A Nanobody on Beta-Phosphoglucomutase: Reading an Interface One Replacement at a Time

The surface this binder covers is a mixed one. Prolines and leucines give it a greasy centre, several lysines bring positive charge, and an aspartate adds a spot of negative charge. It belongs to beta-phosphoglucomutase from Chlamydiia, an enzyme that interconverts two phosphorylated forms of glucose. The binder is a nanobody, a single antibody domain that meets its target mainly through three loops, CDR1, CDR2 and CDR3. Every structure and every outcome described here is a model's prediction, not a laboratory result.

Target sequence: MNFLQCDAIFFDFDGLLVNTEHLHFEAYRQMMLQNDASFPWDFPTFASVAHKSSTGLRKMITAHAPKLVEQKGWDTLYNEKKACYQALLKQGCLELMSGAEEILNRVKESKIPHCVVTNSTKEQVELIQEHLPILKQIPLWVTREDYDNPKPAPDGYLKAIELLKASGKMVGFEDALRGIRSLQGAKIDPILICSPDHPQMEEVSHEDFPHFSSFHQMLNSHFL

Starting binder sequence: QVQLVESGGGLVRPGGSLRLSCAASGSISDFNVMGWYRQAPGKQRELVARINNRGYTKYADSVKGRFTISRDNAKNAVYLQMNSLKPEDTAVYYCNALYVWDSVEDYWGQGTQVTVSS

Structure prediction before any mutation:
């Protein structure tokens, strides 16, 4: 399937276009080490927990370091993590994911209506856009505030369809199964962009939608 | 600033036909979607028909089979052919154009009255 022969393209954001999942991972790691606590998880384990629920990381860290959480409180630790994240942004650690710039440029040059649909808030998105000006070229952003139920519910993608007045062939890109379910619920043809090492790939082998390790790999393939 | 100007409205008897036209001050080839909406007194504006730049159309259920939207880039116009008109089609009809580049911009005409009455 040639995705440039479609009527609208829908993008996830975190972990798809930008390396923000890796930055959150490193920010949590730095926060724990600053508090003399070990951080025994690798990125795939961290990402799997983060993808499953909004509270999973808190529960995992609390189970690992209960005295730290009791003594400082979660809100204090989370604020320290946010400070670490901000420091990583100022250090220039924020990057586009492999092939993301090329995909965005090709979609823009082809004049295909496109947007981002994200569970992230407008404030979180604006912070990232300040560091990556190419993201400001995307004509529509549907952020958490714009719809009722977050992914895996289809609400965000349905809102994007409404705002783009989209019809015909619609293609969506996601890095996580919860996002794929959101696309499917909105009747948008899904494509998964995910590392082959991610634990969710076990479930993906039984699915009937295209998947690639990166946008770069997809662009170099004969995907039609 | 893009301006959209509707024409072709008027009074017609039930079962009659009208053809609405929408002219744009800029090139309609620049718009990703063009369409027609209508608003009857005391009601919300509703989609009637729209067409994208690849020719895909969408129609309100109430007008399917009776109305046809078309787009003519050479004449720089969008048309709504309305056949088998009913009193419930009475409304102000608005042309709409959607521009999608660095932002999503939604343009509306001033409207043209269609009245279906015996």
């Amino acid at each position: 399937m040639n995705f440039l022969q479609c009527d609208a393209i829908f993008f996830d954001f975190d972990g798809l276009l930008v390396n923000t999942e890796h930055l959150h991972f490193e920010a949590y790691r730095q926060m724990m080490l600053q508090n003399d606590a070990s951080f025994p998880w690798d990125f795939p384990t961290f990402a799997s927990v983060a993808h499953k629920s909004s509270t999973g990381l808190r529960k995992m860290i609390t189970a690992h370091a209960p005295k730290l959480v009791e003594q400082k409180g979660w809100d204090t630790l989370y604020n320290e993590k946010k400070a670490c994240y901000q420091a990583l942004l100022k250090q220039g650690c924020l990057e586009l994911m492999s092939g993301a710039e090329e995909i965005l440029n090709r979609v823009k040059e082809s004049k295909i209506p496109h947007c981002v649909v994200t569970n992230s808030t407008k404030e979180q998105v604006e912070l990232i856009q300040e560091h990556l000006p190419i993201l400001k070229q995307i004509p529509l952003w549907v952020t958490r505030e714009d719809y009722d139920n977050p992914k895996p519910a289809p609400d965000g993608y349905l809102k994007a369809i409404e705002l783009l007045k989209a019809s015909g062939k619609m293609v969506g890109f996601e890095d996580a199964l919860r996002g794929i379910r959101s696309l499917q619920g909105a009747k948008i043809d899904p494509i998964l962009i995910c590392s082959p090492d991610h634990p969710q790939m076990e479930e993906v082998s039984h699915e009937d939608f295209p998947h690639f390790s990166s946008f770069h790999q997809m662009l170099n393939s004969h995907f039609l | 600033q893009v301006q959209l100007v509707e024409s072709g409205g008027g009074l017609v008897r039930p079962g009659g036909s009208l053809r609405l036209s929408c002219a744009a001050s800029g090139s309609i080839s620049d718009f990703n979607v063009m369409g027609w909406y209508r608003q009857a007194p005391g009601k919300q504006r509703e989609l009637v028909a729209r067409i994208n730049n690849r020719g895909y159309t969408k129609y309100a259920d109430s007008v399917k089979g009776r109305f046809t939207i078309s787009r003519d880039n050479a004449k720089n116009a969008v048309y709504l052919q309305m056949n088998s008109l009913k009193p419930e089609d009475t409304a102000v009809y608005y042309c709409n154009a959607l521009y999608v580049w660095d932002s999503v911009e939604d343009y509306w005409g001033q409207g043209t009255q269609v009245t279906v009455s015996s």

Residues are numbered sequentially along each chain, not by an antibody scheme. In the starting model, CDR3 does much of the work. The binder's Leu98 and Val100 lie against the greasy part of the target, around Pro113, Pro139 and Leu164, while Val104 sits by Pro139 and Leu140. Trp101 rests on the target's Lys111. Two binder acids, Asp102 and Asp106, form salt bridges with the target's Lys108 and Lys165. From CDR2, Arg54 pairs with the target's Asp7, and Asn52 hydrogen-bonds to it. Each design below makes one or two replacements in the running best, which at first is this starting binder.

The first design is Ser103Asn, in the middle of CDR3. The old serine makes only slight contact with the target's Pro139. Does the Ser103Asn variant outperform the running best at binding? No, the two are predicted to perform alike, and the running best stays as it is. Asn103 touches Pro139 as lightly as serine did, and the neighbouring Val104 loses its contact with that proline. One polar side chain has replaced another at the margin of the contact, which probably explains why little changes.

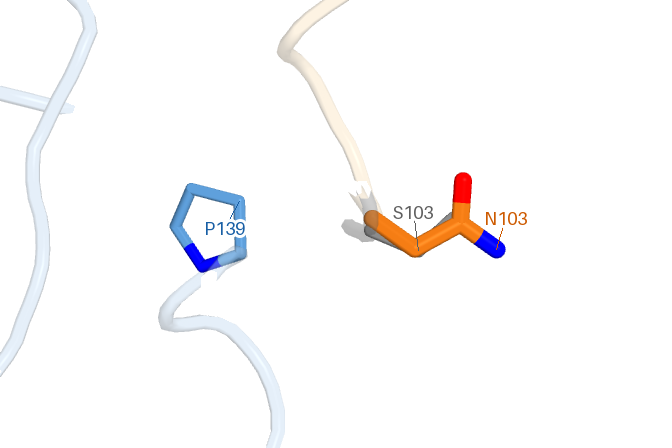
Close-up of Ser103Asn beside the target's Pro139, with the old side chain in gray, the new one in orange and the target in blue. Each close-up shows one of several predicted models, with close polar atoms joined by dashes; the text follows the consensus of the predictions, so the two can differ.

Next comes Arg50Asn, in CDR2. The arginine lies against the target's Lys165. What's the effect of Arg50Asn on binding to the target? Positive, by prediction, and this variant becomes the running best. Asn50 has only a faint contact with Lys165, so the gain comes with less contact, not more. A likely reason is charge: arginine and lysine are both positive and repel each other, while asparagine is neutral.

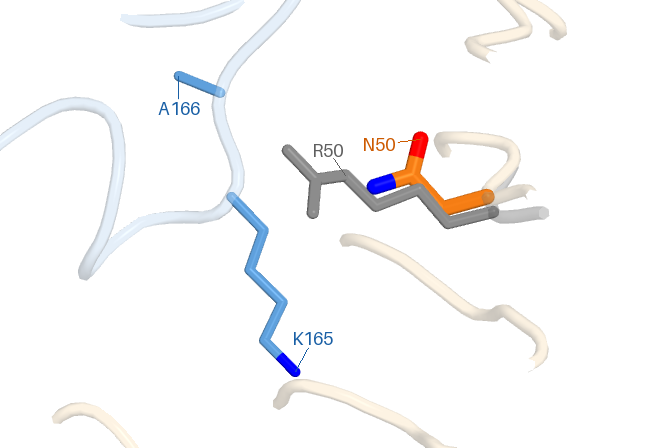
Close-up of Arg50Asn, with the target's Lys165 and Ala166 drawn.

The next design makes two replacements in CDR3, Val100Asn and Asp102Leu. Val100 nestles among the target's Pro113, Pro139 and Leu164, and Asp102 holds a salt bridge with Lys108. How does the double variant stack up against the running best on binding? Behind it, the model expects, so the running best is kept. Asn100 still touches Pro113 and gains a hydrogen bond to the backbone of Leu164, but it no longer rests on Pro139. Leu102 has only loose contacts near Lys108, Gln137 and Pro139. A polar group in a greasy spot and a lost charge pair could each be to blame, and this design cannot separate them.

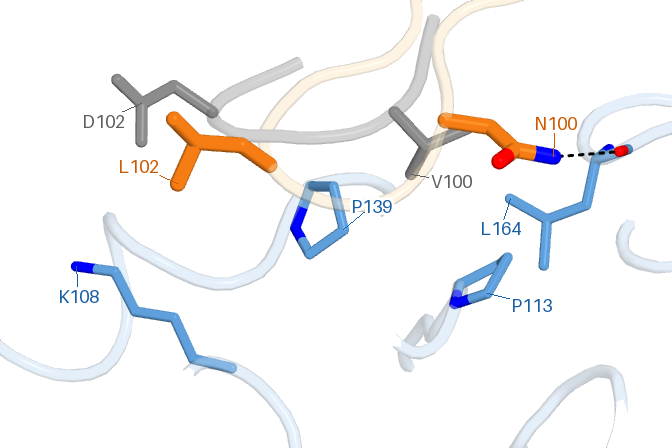
Close-up of Val100Asn and Asp102Leu, with the target's Lys108, Pro113, Pro139 and Leu164 drawn.

Another pair follows: Asn32Tyr in CDR1 and Ser103Glu in CDR3. Asn32 sits against the target's Pro113, and Ser103 still grazes Pro139. Does the Asn32Tyr, Ser103Glu variant outperform the running best at binding? No, it is predicted to underperform, and it is not carried forward. Tyr32 keeps Pro113 and adds a hydrogen bond to the backbone of Asp7, while Glu103 touches Pro139 no more than serine did. The binder's Trp101 picks up Ile112 and Pro113, but Val100 loses Pro139. The added contacts do not explain the poorer result; the bulk of tyrosine may disturb the fit nearby, though the glutamate could share the blame.

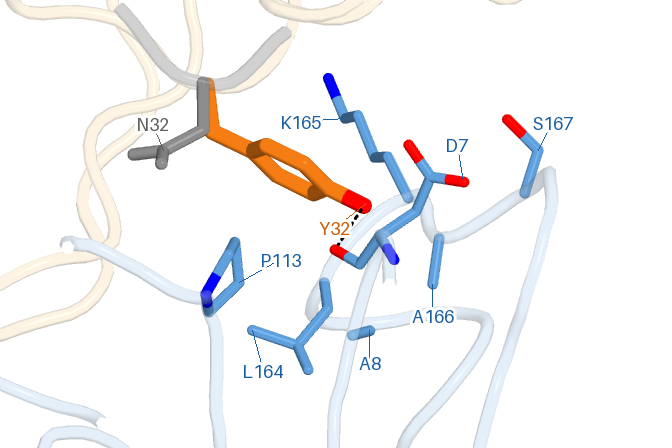
Close-up of Asn32Tyr, with the target's Asp7, Ala8, Pro113, Leu164, Lys165, Ala166 and Ser167 drawn.

Now Ser103His is paired with Asp106Lys, both in CDR3. Ser103 has its light contact with Pro139, and Asp106 forms a salt bridge with the target's Lys165. What's the effect of Ser103His with Asp106Lys on binding to the target? Negative, according to the model, so the running best stands. Lys106 is left with a weak contact to Lys165, and His103 still only brushes Pro139. Once more Trp101 gains Ile112 and Pro113 while Val100 loses Pro139. Setting a lysine against a lysine swaps attraction for repulsion, a plausible cause, although the histidine was not tested apart from it.

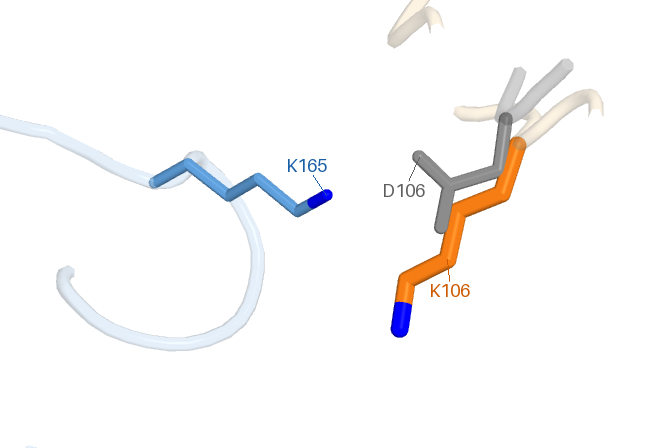
Close-up of Asp106Lys, with the target's Lys165 drawn.

The next two replacements are neighbours in CDR3, Trp101Phe and Asp102Asn. In the running best, Trp101 lies over the target's Lys108 and Lys111 and its backbone hydrogen-bonds to Lys108. Asp102 makes a salt bridge with that same Lys108. How does the Trp101Phe, Asp102Asn variant stack up against the running best on binding? Ahead of it, by prediction, and it takes over as the running best. Phe101 keeps every contact the tryptophan had, and Asn102 exchanges the salt bridge for a hydrogen bond to Lys108. The contacts do not show why this is better. They do suggest that a smaller aromatic ring can do tryptophan's job here.

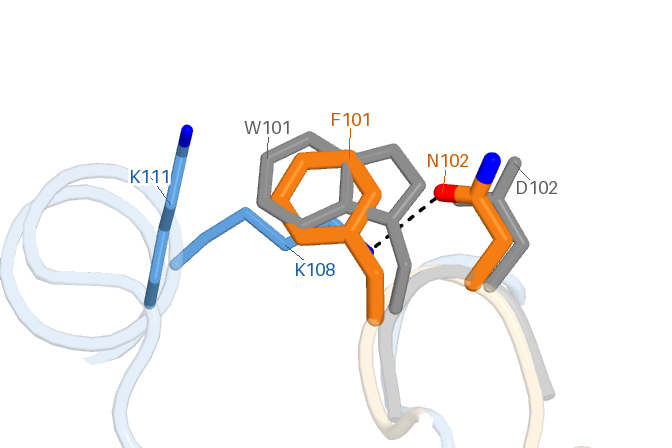
Close-up of Trp101Phe and Asp102Asn, with the target's Lys108 and Lys111 drawn.

Two greasy CDR3 residues change next, Leu98Phe and Val104Phe. Leu98 rests on the target's Leu164 and Lys165, and Val104 on Leu140. Does the Leu98Phe, Val104Phe variant outperform the running best at binding? No, it is predicted to underperform by a wide margin, and it is dropped. The model can no longer place the binder with confidence, so there are no new contacts to read. Phenylalanine is greasy too, but larger than leucine or valine, so crowding is a reasonable guess. Which of the two does the harm is unknown.

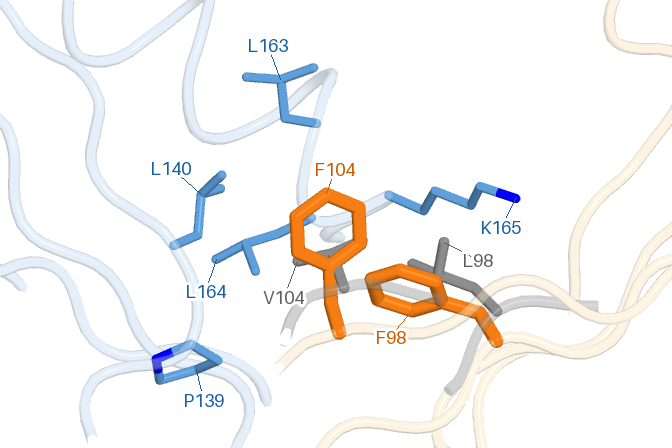
Close-up of Leu98Phe and Val104Phe, with the target's Pro139, Leu140, Leu163, Leu164 and Lys165 drawn.

Asn102Gly is a single replacement in CDR3. The asparagine hydrogen-bonds to the target's Lys108. What's the effect of Asn102Gly on binding to the target? Negative, the model predicts, and the running best remains. Gly102 has no side chain to reach Lys108 and lies only loosely near Lys136, Gln137, Ile138 and Pro139. The backbone hydrogen bond from Phe101 to Lys108 disappears as well. Losing the polar side chain probably costs the binder its hold on this lysine.

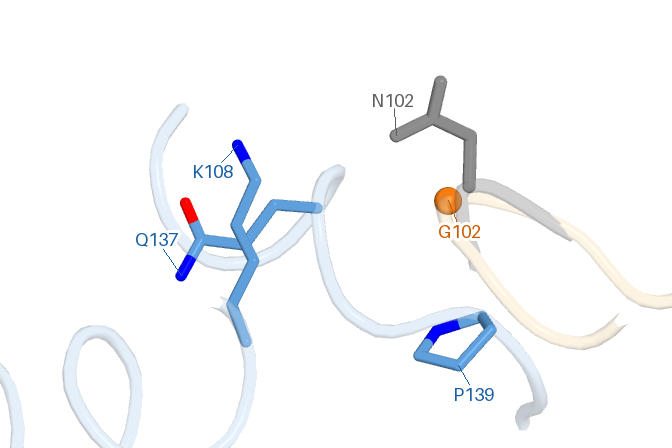
Close-up of Asn102Gly, with the target's Lys108, Gln137 and Pro139 drawn.

Leu98Asp returns to the CDR3 leucine that lies against the target's Leu164 and Lys165. How does the Leu98Asp variant stack up against the running best on binding? Far behind it, by prediction, so nothing is carried forward. Again the binder has no dependable placement. Aspartate could in principle attract Lys165, but it is charged and smaller, and it likely gives up the greasy contact with Leu164.

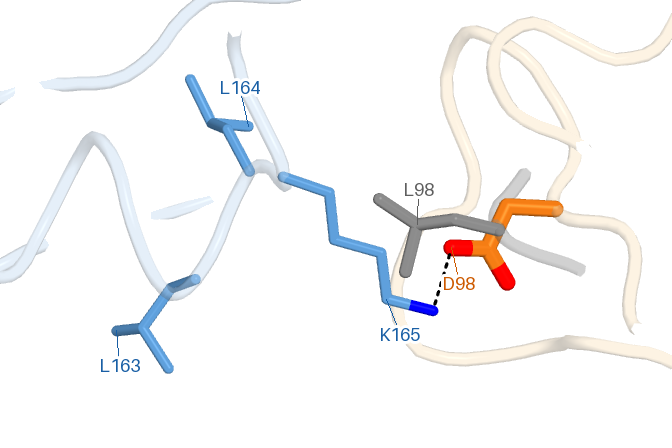
Close-up of Leu98Asp, with the target's Leu163, Leu164 and Lys165 drawn.

Ser103Gly goes back to the serine that skims Pro139. Does the Ser103Gly variant outperform the running best at binding? Yes, it is predicted to outperform, and it becomes the running best. Gly103 touches Pro139 as lightly as before, but elsewhere the binder's Asp30, in CDR1, now forms a salt bridge with the target's Lys111. Glycine makes a loop more flexible, which may let the binder settle a little differently.

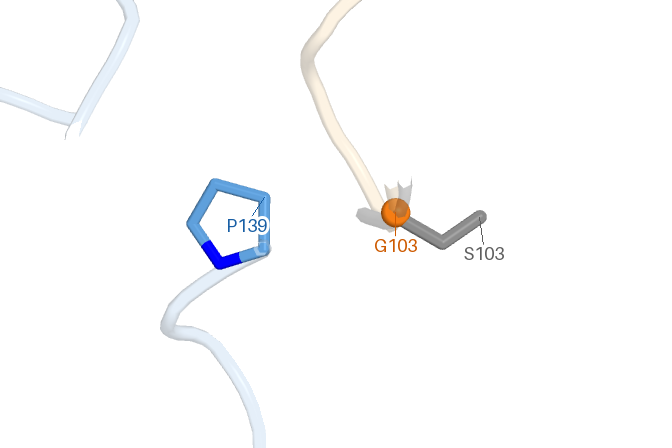
Close-up of Ser103Gly, with the target's Pro139 drawn.

Phe101Met tests the CDR3 aromatic residue that covers Lys108 and Lys111 and hydrogen-bonds to Lys108 through its backbone. What's the effect of Phe101Met on binding to the target? Strongly negative, in the model's estimate, and the running best is unchanged. Met101 keeps only Lys111. The backbone bond to Lys108 goes, as do the Asn102 bond to Lys108 and the Asp30 salt bridge. Methionine is greasy but not aromatic, so it probably cannot replace a flat ring lying against lysines.

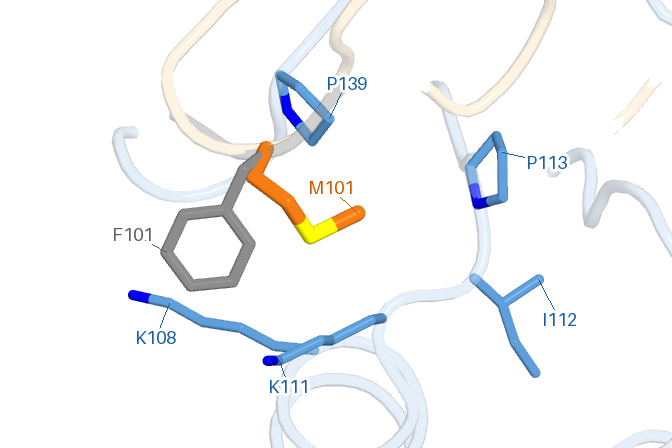
Close-up of Phe101Met, with the target's Lys108, Lys111, Ile112, Pro113 and Pro139 drawn.

Asp106Glu keeps the negative charge in CDR3 but lengthens the side chain. The aspartate forms a salt bridge with the target's Lys165. How does the Asp106Glu variant stack up against the running best on binding? Roughly level, by prediction, so the running best stays. Glu106 makes the same salt bridge, which suggests that the charge matters more than the exact length.

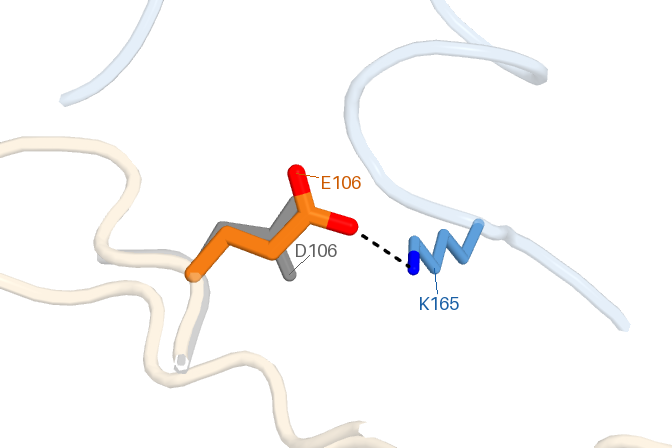
Close-up of Asp106Glu, with the target's Lys165 drawn.

Asn53Ser is in CDR2, where the asparagine has no lasting contact with the target. Does the Asn53Ser variant outperform the running best at binding? No, it is expected to underperform, and it is set aside. Ser53 does not touch the target either, but the salt bridge between the binder's Asp30 and Lys111 is lost. That loss may contribute, though the contacts do not show how position 53 causes it.

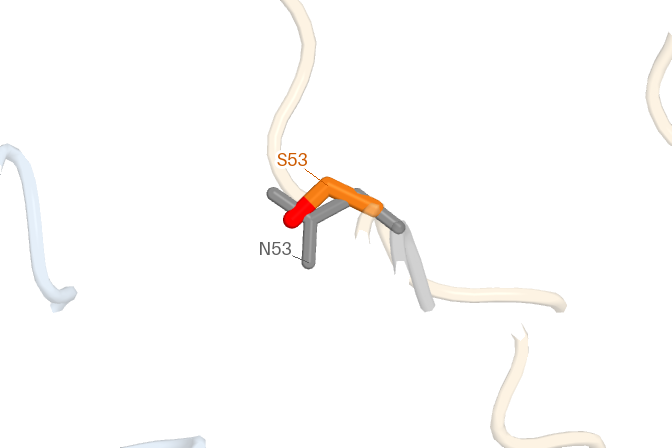
Close-up of Asn53Ser, where no target residue is close enough to be drawn.

Arg54Thr, also in CDR2, replaces a busy residue. Arg54 forms a salt bridge with the target's Asp7, lies against Gln5 and Asp7, and hydrogen-bonds to the backbone of Gln5. What's the effect of Arg54Thr on binding to the target? Neutral, by prediction, and the running best is kept. Thr54 saves one hydrogen bond to Asp7, while Asn102 loses its bond to Lys108. So much lost contact might be expected to hurt, and the contacts do not explain why it does not.

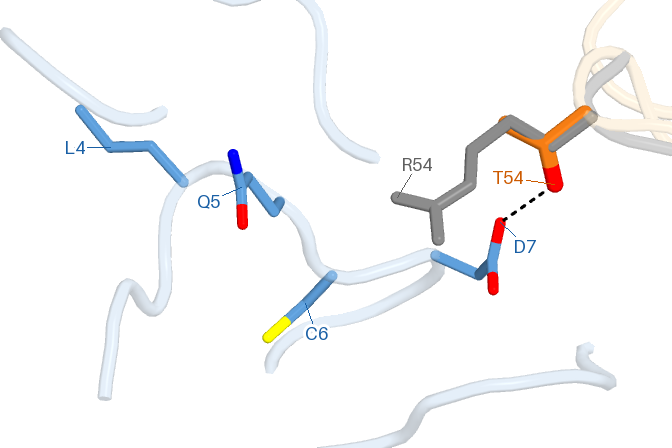
Close-up of Arg54Thr, with the target's Leu4, Gln5, Cys6 and Asp7 drawn.

Leu98Gly removes the side chain that meets Leu164 and Lys165. How does the Leu98Gly variant stack up against the running best on binding? A long way behind it, the model predicts, and the running best holds. The binder's placement is once more too uncertain to interpret. With no side chain, glycine cannot fill the space leucine occupied, the likeliest reason.

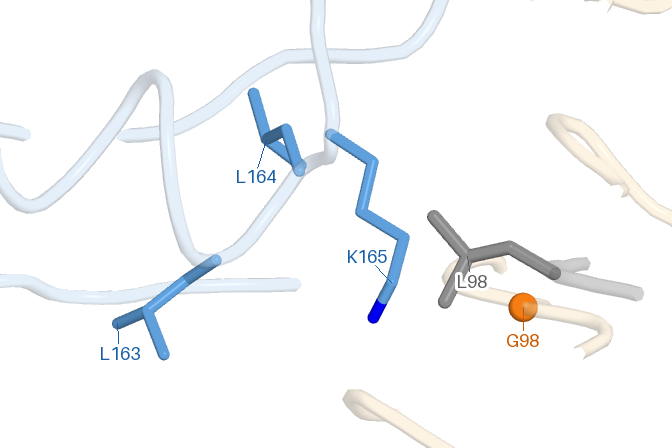
Close-up of Leu98Gly, with the target's Leu163, Leu164 and Lys165 drawn.

Val100Met swaps one greasy CDR3 residue for a longer one. The valine touches Pro113, Pro139 and Leu164. Does the Val100Met variant outperform the running best at binding? No, it is predicted to underperform badly, and it is not adopted. Met100 touches the same three residues, and Asn32 gains a hydrogen bond to the backbone of Lys111. Yet Phe101 and Asn102 both lose their hold on Lys108. The extra length of methionine may push the neighbouring residues out of place.

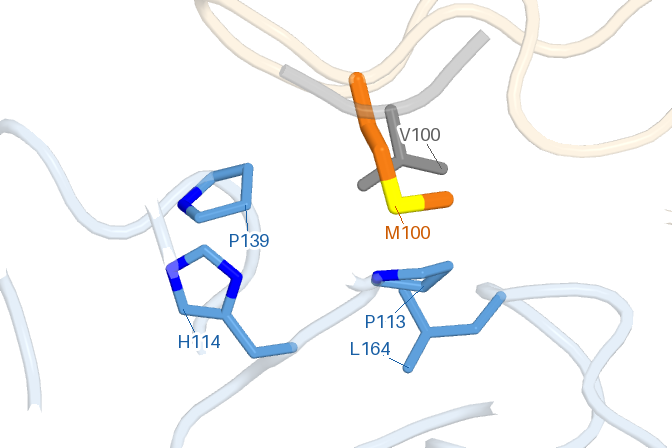
Close-up of Val100Met, with the target's Pro113, His114, Pro139 and Leu164 drawn.

The overall best is therefore the design that combines Arg50Asn, Trp101Phe, Asp102Asn and Ser103Gly, predicted to bind far better than the starting binder.

Final binder sequence: QVQLVESGGGLVRPGGSLRLSCAASGSISDFNVMGWYRQAPGKQRELVANINNRGYTKYADSVKGRFTISRDNAKNAVYLQMNSLKPEDTAVYYCNALYVFNGVEDYWGQGTQVTVSS

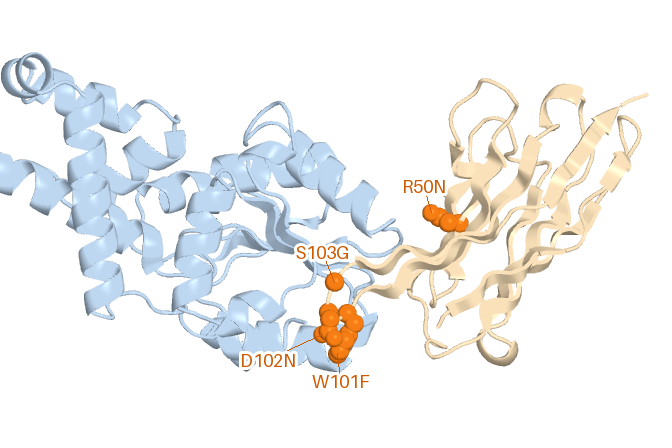
The whole final complex, with the target in pale blue, the binder in pale orange and the side chains that differ from the start as orange spheres.

What does this target want from a binder? The predictions favor a greasy CDR3 core of closely fitted size. Position 98 wants leucine: aspartate and glycine each fail there alone, and phenylalanine fails alongside a second change. Position 100 suits valine, since methionine is much worse and asparagine does poorly in a pair. Around that core, the side chains should answer the target's lysines. Position 101 calls for an aromatic ring over Lys108 and Lys111. Position 102 does better with asparagine than with glycine, though its bond to Lys108 is not the whole story, as Arg54Thr loses that bond at no predicted cost. Position 106 needs an acid facing Lys165, and either length serves. Position 50, near the same lysine, is better neutral than positive. Position 103 favors glycine. Position 54 tolerates threonine as well as arginine, while position 53 prefers asparagine to serine for reasons that stay unclear. The things to avoid are positive charge beside Lys165, and side chains at the greasy centre that are charged, missing or too large.